# Substitutions in an antibody Fv against a DUF1330 protein

The target was a DUF1330 domain-containing protein from Gammaproteobacteria.

Target sequence: MPAFLIVHSKLTDADAFEHYVKAAGPSLERYQGTYLLGGSLSEVLEGSHDKDRTVIFQFPSIEDAKSWYQSEEYRSVKPLREHTGAFDFVLVNSF

Starting Fv, numbered sequentially along each chain: VH: QVQLQQPGAELVRPGASVKLSCKASGYTSNFYYVNWFKQRPDQGLEWIGRIFSGEDLIHYNQKFKDKAILTVDRSSSTAYMQLSSLTSEDSAVYYCTRINLMSPDDLVLAYWGQGTSVTVSS VL: DVVMTQTPLSLPVSLGDQASISCRSSQTVDPSDLLNYLHWYLQKPGQSPKLLIYKISNRASGVPDRFSGSGSGTDFTLKISRVEAEDLGVYFCSQDFGLTNTFGGGTKLEIK

Modelled complex:
């Protein structure tokens, strides 16, 4: 069953974030992660939400997504994301 | 294969603006950068700027900050560069390049358009 | 700002010769650095640049093994073991530094 990695972010250093994305993007391919969509916050219709940028990746399974997040490929580049903004990494299993 | 299509030539008057296009065809994803370069005759390549496909990440070479505006239309997989207040110094060939952020092999500038020759005539 | 200096500016050769092109960067390239890469491109007359060598020494797909890249620190070399007519054009080195992409001035490989 497909899994979705939903990343909500609020960037404080776009230049550094971009370096992270360039380094981290290829780590997703090895685990069959694919870019699904992204967008900017328009408004909060209900509830609370403190991020203004959302990107969604799809994986073949939740196990593939977890394996990616725990992989040496990703962990080696994850420090490049530090101090670039605030992030919520949310993993959702599809029904 | 990804192919980048650019118009071959643009003839413009001094002081005018021009909007250059760079359309990708073949397999593409919406997770990419487009870079733009300027090349004058018998000279090297100057990096103008880079834009993420989401348009929320744009970076300019300081030299071109007041000259170029980069945009992307994801639905048509087309990137644009608008050059303003044109002078003879802007006469050059302008290239677009594209990298797919999901592919290890695409982390370098491997895909280039054929270039648009801009001529600013007085 | 990164400055890439290529020598020579023009390299006349006979077909079958060995050719060597040098590139010096104002900033050190470390192959283990995930943000710092050095590459080589060939631009044939009337064409866009095409990737030849990425990350110092790796040949791009379809590039013949007569092309080799080497170097470390700030000094890099592209070698062509036996020049063929299809190799003629302008060679560029390029360095990616974070958010910027800097090209050298080019070396024109041409027939004597």
């Amino acid at each position: 069953m497909p899994a979705f990695l939903i990343v909500h972010s609020k960037l404080t250093d776009a230049d550094a974030f971009e370096h992270y994305v360039k380094a981290a993007g290829p780590s997703l391919e090895r685990y069959q992660g694919t870019y699904l969509l992204g967008g900017s916050l328009s408004e909060v219709l209900e509830g609370s939400h403190d991020k203004d940028r959302t990107v969604i990746f799809q994986f073949p399974s939740i196990e593939d997504a977890k394996s990616w997040y725990q992989s040496e490929e990703y962990r080696s580049v994850k420090p490049l994301r530090e101090h670039t903004g605030a992030f919520d990494f949310v993993l959702v299993n599809s029904f | 294969q990804v192919q980048l299509q650019q118009p071959g030539a643009e003839l413009v008057r001094p002081g005018a603006s021009v909007k250059l296009s760079c359309k990708a065809s073949g397999y593409t994803s919406n997770f990419y950068y487009v870079n733009w370069f300027k090349q004058r005759p018998d000279q090297g390549l100057e990096w103008i700027g880079r834009i993420f496909s989401g348009e929320d990440l744009i970076h300019y070479n300081q030299k071109f900050k007041d000259k170029a505006i980069l945009t992307v239309d994801r639905s048509s997989s087309t990137a644009y560069m608008q050059l303003s207040s044109l002078t003879s110094e802007d006469s050059a060939v302008y290239y677009c390049t594209r990298i797919n952020l999901m592919s290890p092999d695409d982390l370098v500038l491997a895909y280039w358009g054929q270039g648009t020759s801009v001529t600013v005539s007085s | 700002d990164v400055v890439m200096t290529q020598t020579p500016l023009s390299l006349p050769v006979s077909l079958g010769d060995q050719a060597s092109i040098s590139c010096r960067s104002s900033q050190t390239v470390d192959p283990s650095d995930l943000l710092n890469y050095l590459h080589w491109y060939l631009q044939k007359p009337g064409q866009s640049p095409k990737l030849l060598i990425y990350k110092i020494s790796n040949r791009a797909s379809g590039v013949p093994d007569r092309f080799s890249g080497s170097g470390s620190g700030t000094d890099f070399t592209l070698k062509i073991s036996r020049v063929e007519a299809e190799d003629l054009g302008v060679y560029f080195c390029s360095q990616d530094f974070g958010l910027t992409n800097t090209f050298g001035g080019g070396t024109k490989l041409e027939i004597k």

All structures and binding outcomes here were computed, and none was checked by experiment.

(1) The first mutant combined heavy F31Y, heavy R50Y and light L35F, and was predicted to weaken binding relative to the starting design. Originally, heavy F31 lay against target V21, Y35 and F57, heavy R50 formed a salt bridge with target E18, and light L35 touched target H19. The mutant could not be placed reliably, so losing the salt bridge was only one possible cause.

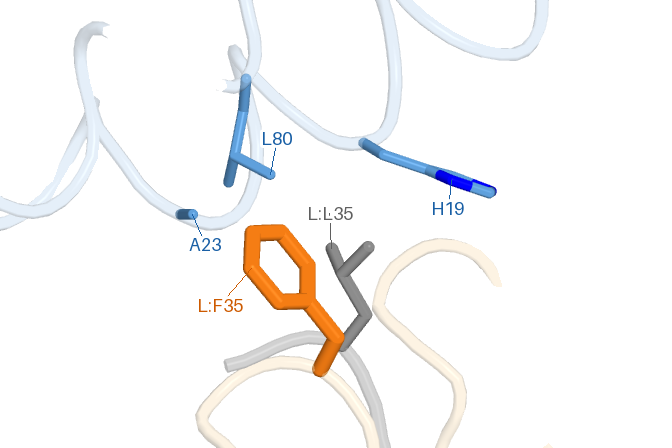
Light L35F overlaid on the earlier pose near target H19, A23 and L80, with the old side chain gray, the new one orange and target residues blue. Throughout, dashed lines are the polar contacts of just the one model drawn; the discussion ignores those that don't recur across predictions.

(2) Heavy D56Y with heavy L101M was also predicted to weaken binding. Heavy D56 had paired with target R53, and heavy L101 had rested against target K22. Tyrosine could not supply the aspartate's negative charge, which may have mattered, but no dependable pose emerged to show what either new residue did.

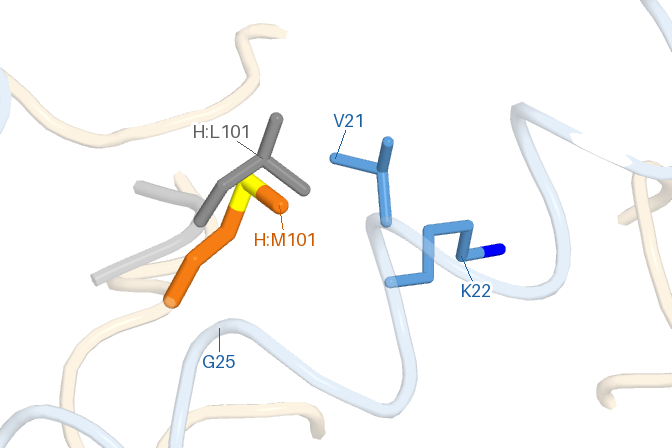
Heavy L101M beside target V21, K22 and G25.

(3) Heavy F52L, made alone, weakened predicted binding. The phenylalanine had only grazed target R53, and the mutant's position was uncertain, so the contacts offered no explanation. The starting design was retained.

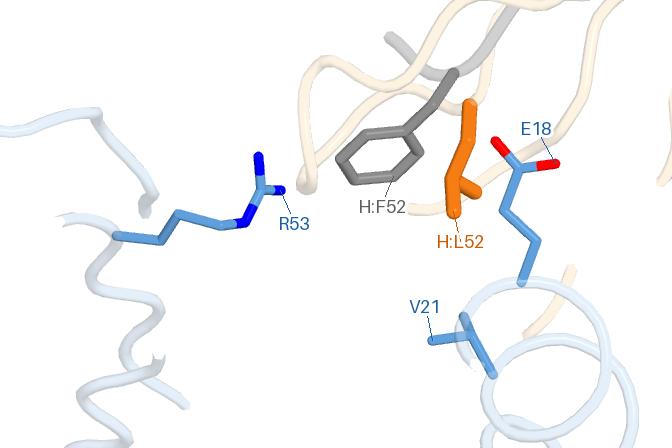
Heavy F52L with target E18, V21 and R53.

(4) Together, heavy Y33E, heavy P104N and light L99N were predicted to strengthen binding greatly. Heavy Y33 had packed against and hydrogen-bonded to target E18; in a shifted pose, the glutamate formed a salt bridge with target K22. Heavy N104 kept the proline's contact with target P26 and added a hydrogen bond from its backbone to target E29. Light N99 exchanged packing against target E18 for a hydrogen bond to the backbone of target D15. Heavy F52 also reached target E18, and heavy N30 bonded to the backbone of target Y35, although heavy R50 came close to the like charge of target K22. Better polar pairing probably helped, but no substitution could be credited alone. All three were carried forward.

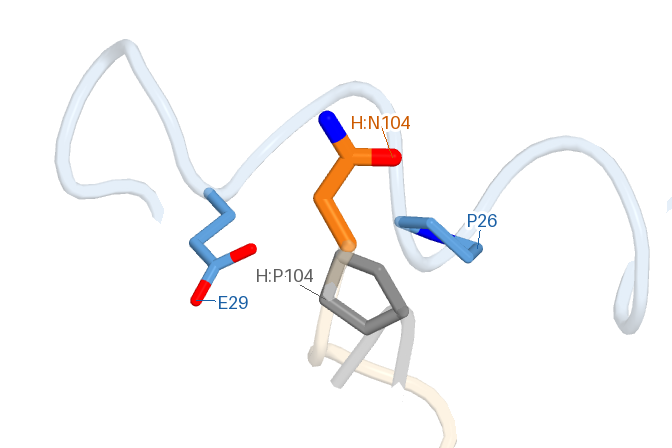
Heavy P104N beside target P26 and E29.

(5) On this new background, heavy F31Y and heavy R50Y were predicted to strengthen binding, and the mutant became the best design so far. Heavy Y31 kept the contacts with target V21 and Y35 and added F57. Heavy Y50 replaced the salt bridge to target E18 with a hydrogen bond and packing, plausibly relieving repulsion from target K22. Heavy E55 gained a backbone hydrogen bond to target R53, while heavy N30 lost its bond to target Y35. Both substitutions had appeared in mutant 1, suggesting that their value depended on the surrounding residues.

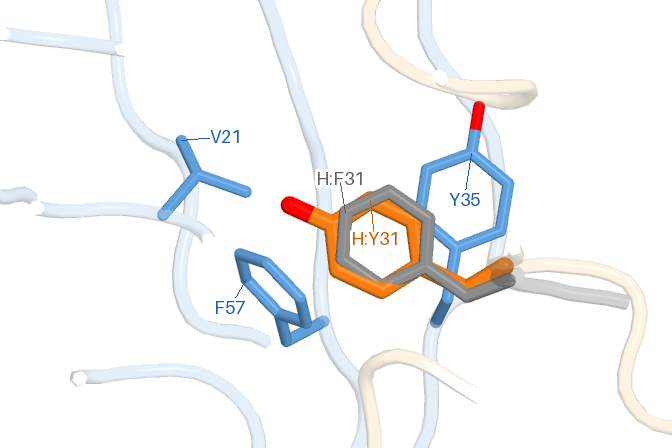
Heavy F31Y among target V21, Y35 and F57.

(6) Heavy H59Y was predicted to weaken binding sharply. The histidine had hydrogen-bonded to both target D15 and E18, whereas the tyrosine merely leaned on D15. Heavy M102 also lost contact with target G25. The compact imidazole, with its ring nitrogens, apparently fitted between the acidic side chains in a way the longer phenol could not.

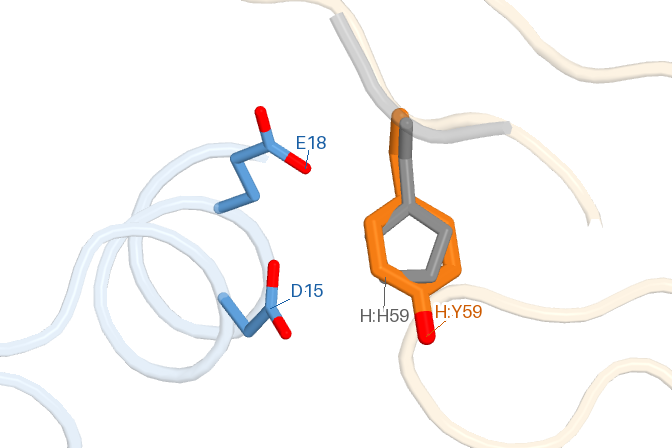
Heavy H59Y with target D15 and E18.

(7) A mutant carrying heavy L101A, heavy N104Y and light L34I had much weaker predicted binding. Heavy position 101 moved from target K22 to E29, heavy 104 left target P26 and E29 for E72, E73 and S76, and light 34 moved from target V77 to L80. Hydrogen bonds from heavy 104 to target E29 and from heavy H59 to target D15 disappeared. Changing side-chain sizes in the third heavy loop may have unseated it.

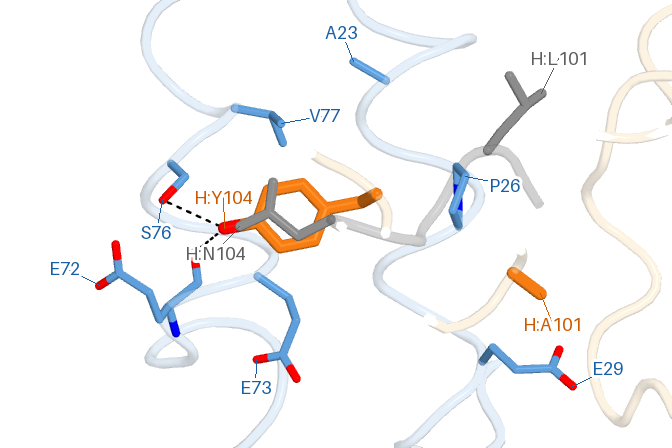
Heavy N104Y and L101A, with the old binder overlaid on the new pose, among target A23, P26, E29, E72, E73, S76 and V77.

(8) Heavy G54D and heavy S103T were predicted to weaken binding greatly. The glycine backbone had hydrogen-bonded to target Y35, but the aspartate paired with target R30 in a different pose. Heavy 103, previously skimming target P26 and E29, now skimmed H19. The original arrangement may have needed glycine's small size or flexibility, and the new salt bridge evidently did not compensate.

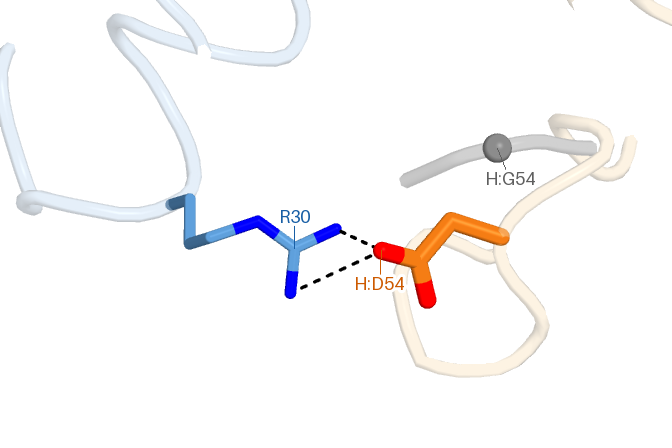
Heavy G54D and target R30, with the old binder overlaid on the new pose.

(9) Heavy N104I with light L35G left predicted binding essentially unchanged. The isoleucine still met target P26 but lost the packing and hydrogen bond with E29. The glycine gave up the leucine's packing against target H19, K22 and A23, retaining only a faint touch on H19. Light L34 gained contact with target L80, which may have offset losses that were small anyway. Neither substitution was kept.

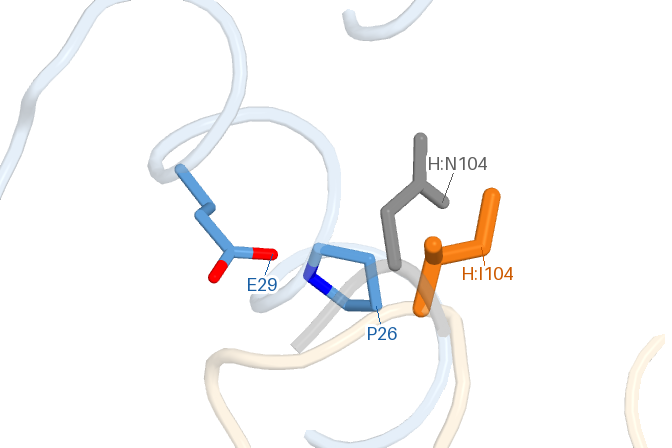
Heavy N104I beside target P26 and E29.

(10) Heavy F52L, now made in mutant 5, was predicted to strengthen binding and was carried forward. The phenylalanine had lain against target E18, V21 and K22, and the leucine retained E18 and V21. The contacts alone did not explain the gain. Since the same substitution had fared worse in mutant 3, the smaller side chain perhaps fitted better only once this position sat against the target helix.

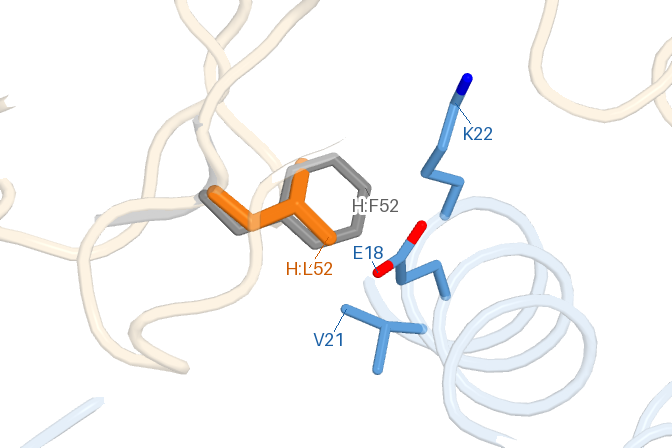
Heavy F52L with target E18, V21 and K22.

(11) Light L35F and light F97Y made no appreciable difference to predicted binding. Light F35 added target A23 to the leucine's contacts with H19 and K22, while neither residue at light 97 steadily touched the target. Light N99 gained hydrogen bonds to target E18 and H19 without evident benefit. Mutant 10 remained the best design so far.

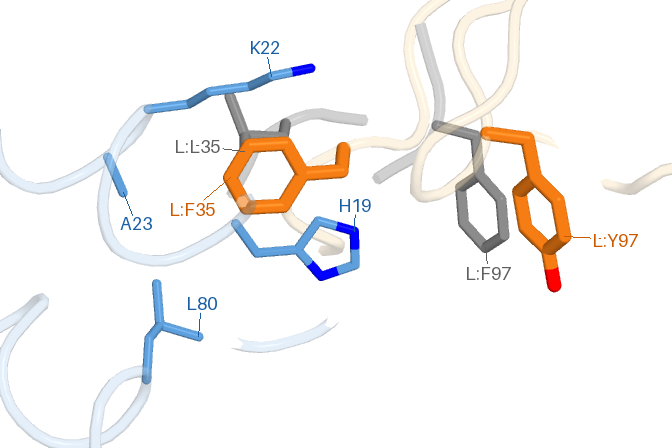
Light L35F and F97Y, shown with target H19, K22, A23 and L80.

(12) With heavy L109G and light L35F, predicted binding again held level. Heavy 109 had no lasting target contact before or after. Light F35 kept target H19 and exchanged K22 for A23. The backbones of light F97 and G98 gained hydrogen bonds to target H19 and K22, respectively, while light N99 lost its bond to target D15, suggesting an even trade.

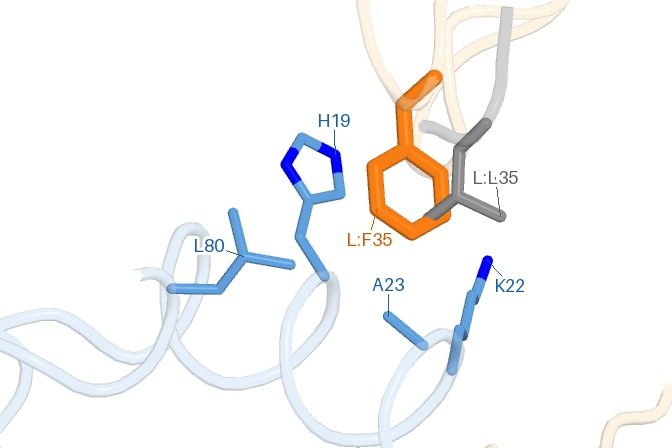
Light L35F near target H19, K22, A23 and L80.

(13) Light L35F alone was predicted to leave binding about the same. The ring touched target H19, A23 and L80, where leucine had touched H19 and K22. Hydrogen bonds from the third light loop again moved from target D15 toward H19 and K22. In isolation, then, the larger hydrophobic side chain appeared tolerated but offered no advantage, and it was not kept.

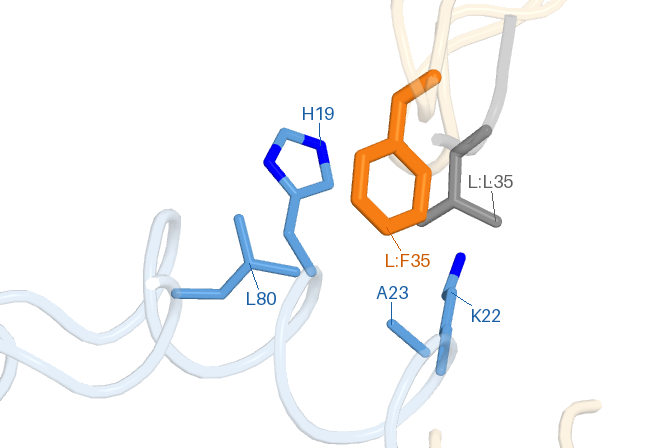
Light L35F with target H19, K22, A23 and L80.

(14) Pairing heavy L101Y with light L35D was predicted to weaken binding severely. Both leucines had rested on target K22. In a shifted pose, the tyrosine lay against target E73, and the aspartate hydrogen-bonded to target H19 in place of packing on it. Heavy Y27 and T28 reached target E29, but heavy L52 lost target E18, and heavy E55 lost its packing on target V21 and backbone bond to R53. As in mutant 7, replacing heavy L101 accompanied a large setback, though neither mutant isolated it.

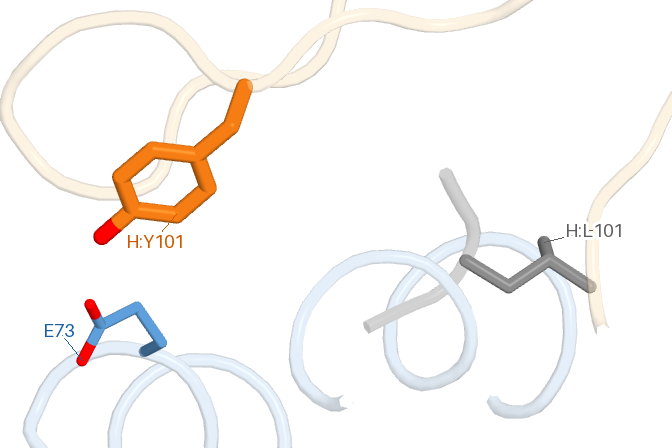
Heavy L101Y and target E73, with the old binder overlaid on the new pose.

(15) Heavy Y31W and heavy Y50H weakened predicted binding. The tryptophan extended beyond target Y35 and F57 to V21, G25 and L28. The histidine preserved the hydrogen bond and packing with target E18 but no longer touched K22. Meanwhile, heavy H59 lost its bond to target E18 and its packing on D15, and heavy L57 lost target L11. These losses may have outweighed the broader aromatic contact.

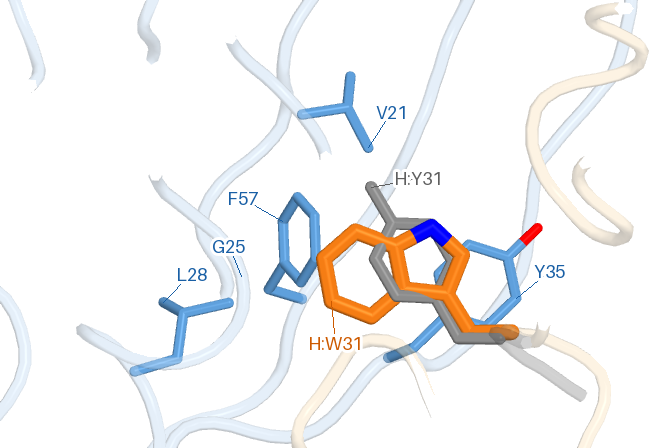
Heavy Y31W among target V21, G25, L28, Y35 and F57.

(16) The reversion heavy Y31F was predicted to weaken binding greatly. The tyrosine had sat against target Y35 and F57, and without its hydroxyl no reliable pose was found. This supported tyrosine in this background, but the contacts did not say why: the hydroxyl had no identified hydrogen bond, and earlier designs had accommodated phenylalanine.

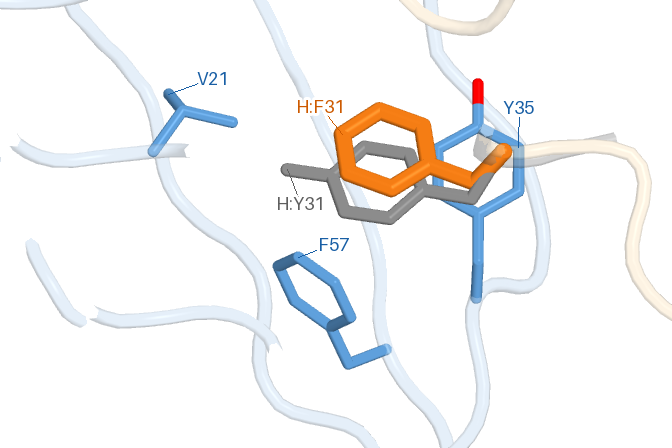
Heavy Y31F overlaid on the earlier pose beside target V21, Y35 and F57.

(17) Light L34N with light G98D had little effect on predicted binding. The leucine had only brushed target H19, A23, S76, V77 and L80, and the glycine target H19 and K22. Neither replacement made a steady contact, although heavy Y50 gained a hydrogen bond to target K22. Both light positions seemed peripheral, and the substitutions were not retained.

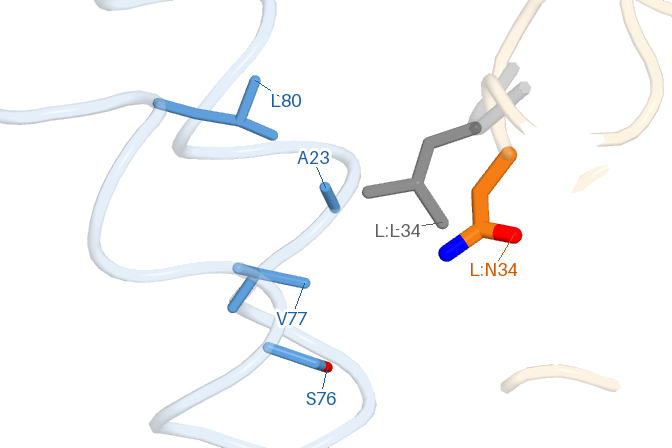
Light L34N, shown with target A23, S76, V77 and L80.

(18) Heavy N100D, light L35F and light F97Y were predicted neither to strengthen nor to weaken binding appreciably. Heavy 100 and light 97 lacked steady target contacts in either form. As in mutant 11, light F35 added target A23 and light N99 bonded to target E18 and H19, so the extra negative charge appeared to matter little.

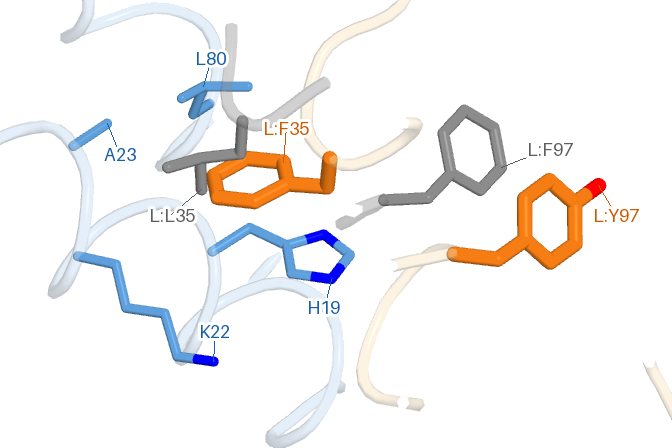
Light L35F and F97Y with target H19, K22, A23 and L80.

The best design overall was mutant 10, which was predicted to bind far more strongly than the starting Fv. It carried heavy F31Y, Y33E, R50Y, F52L and P104N, together with light L99N.

Final sequence: VH: QVQLQQPGAELVRPGASVKLSCKASGYTSNYYEVNWFKQRPDQGLEWIGYILSGEDLIHYNQKFKDKAILTVDRSSSTAYMQLSSLTSEDSAVYYCTRINLMSNDDLVLAYWGQGTSVTVSS VL: DVVMTQTPLSLPVSLGDQASISCRSSQTVDPSDLLNYLHWYLQKPGQSPKLLIYKISNRASGVPDRFSGSGSGTDFTLKISRVEAEDLGVYFCSQDFGNTNTFGGGTKLEIK

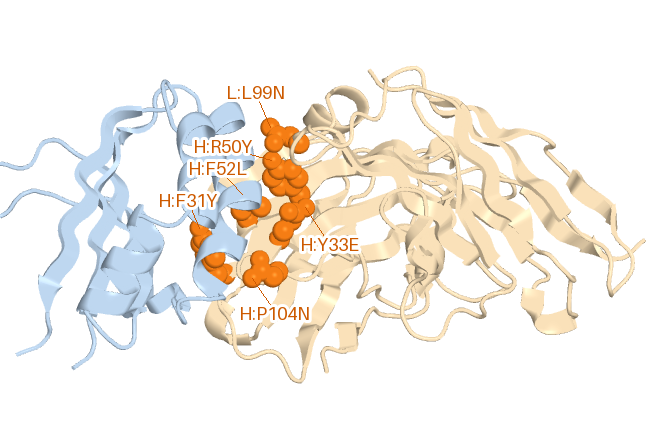
The final complex, with the target pale blue, the binder pale orange and side chains that differ from the start as orange spheres.

The predictions favored a binder that matched the charged helical face formed by target D15, E18 and K22. Histidine at heavy 59 hydrogen-bonded to both acids, and leucine at heavy 52 lay against target E18 and V21. Single substitutions supported both choices, although the leucine helped only in the remodelled interface. Glutamate at heavy 33 paired with target K22, tyrosine at heavy 50 bonded to target E18 without a positive charge, and asparagine at light 99 reached the backbone of target D15. These were favored as parts of combinations.

Beside this face, the predictions favored tyrosine at heavy 31 against target Y35 and F57. Less directly, they supported keeping glycine at heavy 54 next to target Y35 and leucine at heavy 101 against target K22. Asparagine at heavy 104 suited target P26 and E29, though isoleucine was tolerated in one combination. Light 35 accepted leucine or phenylalanine, and even glycine in that same combination.

The changes to avoid, on these predictions, were tyrosine at heavy 59, a return to phenylalanine at heavy 31, and combinations that replaced heavy G54 or L101 or loosened the hold of heavy H59. Extra contacts at the light-chain edge brought no predicted gain, and new contacts elsewhere did not make up for disturbing the heavy chain's fit around target D15, E18 and K22.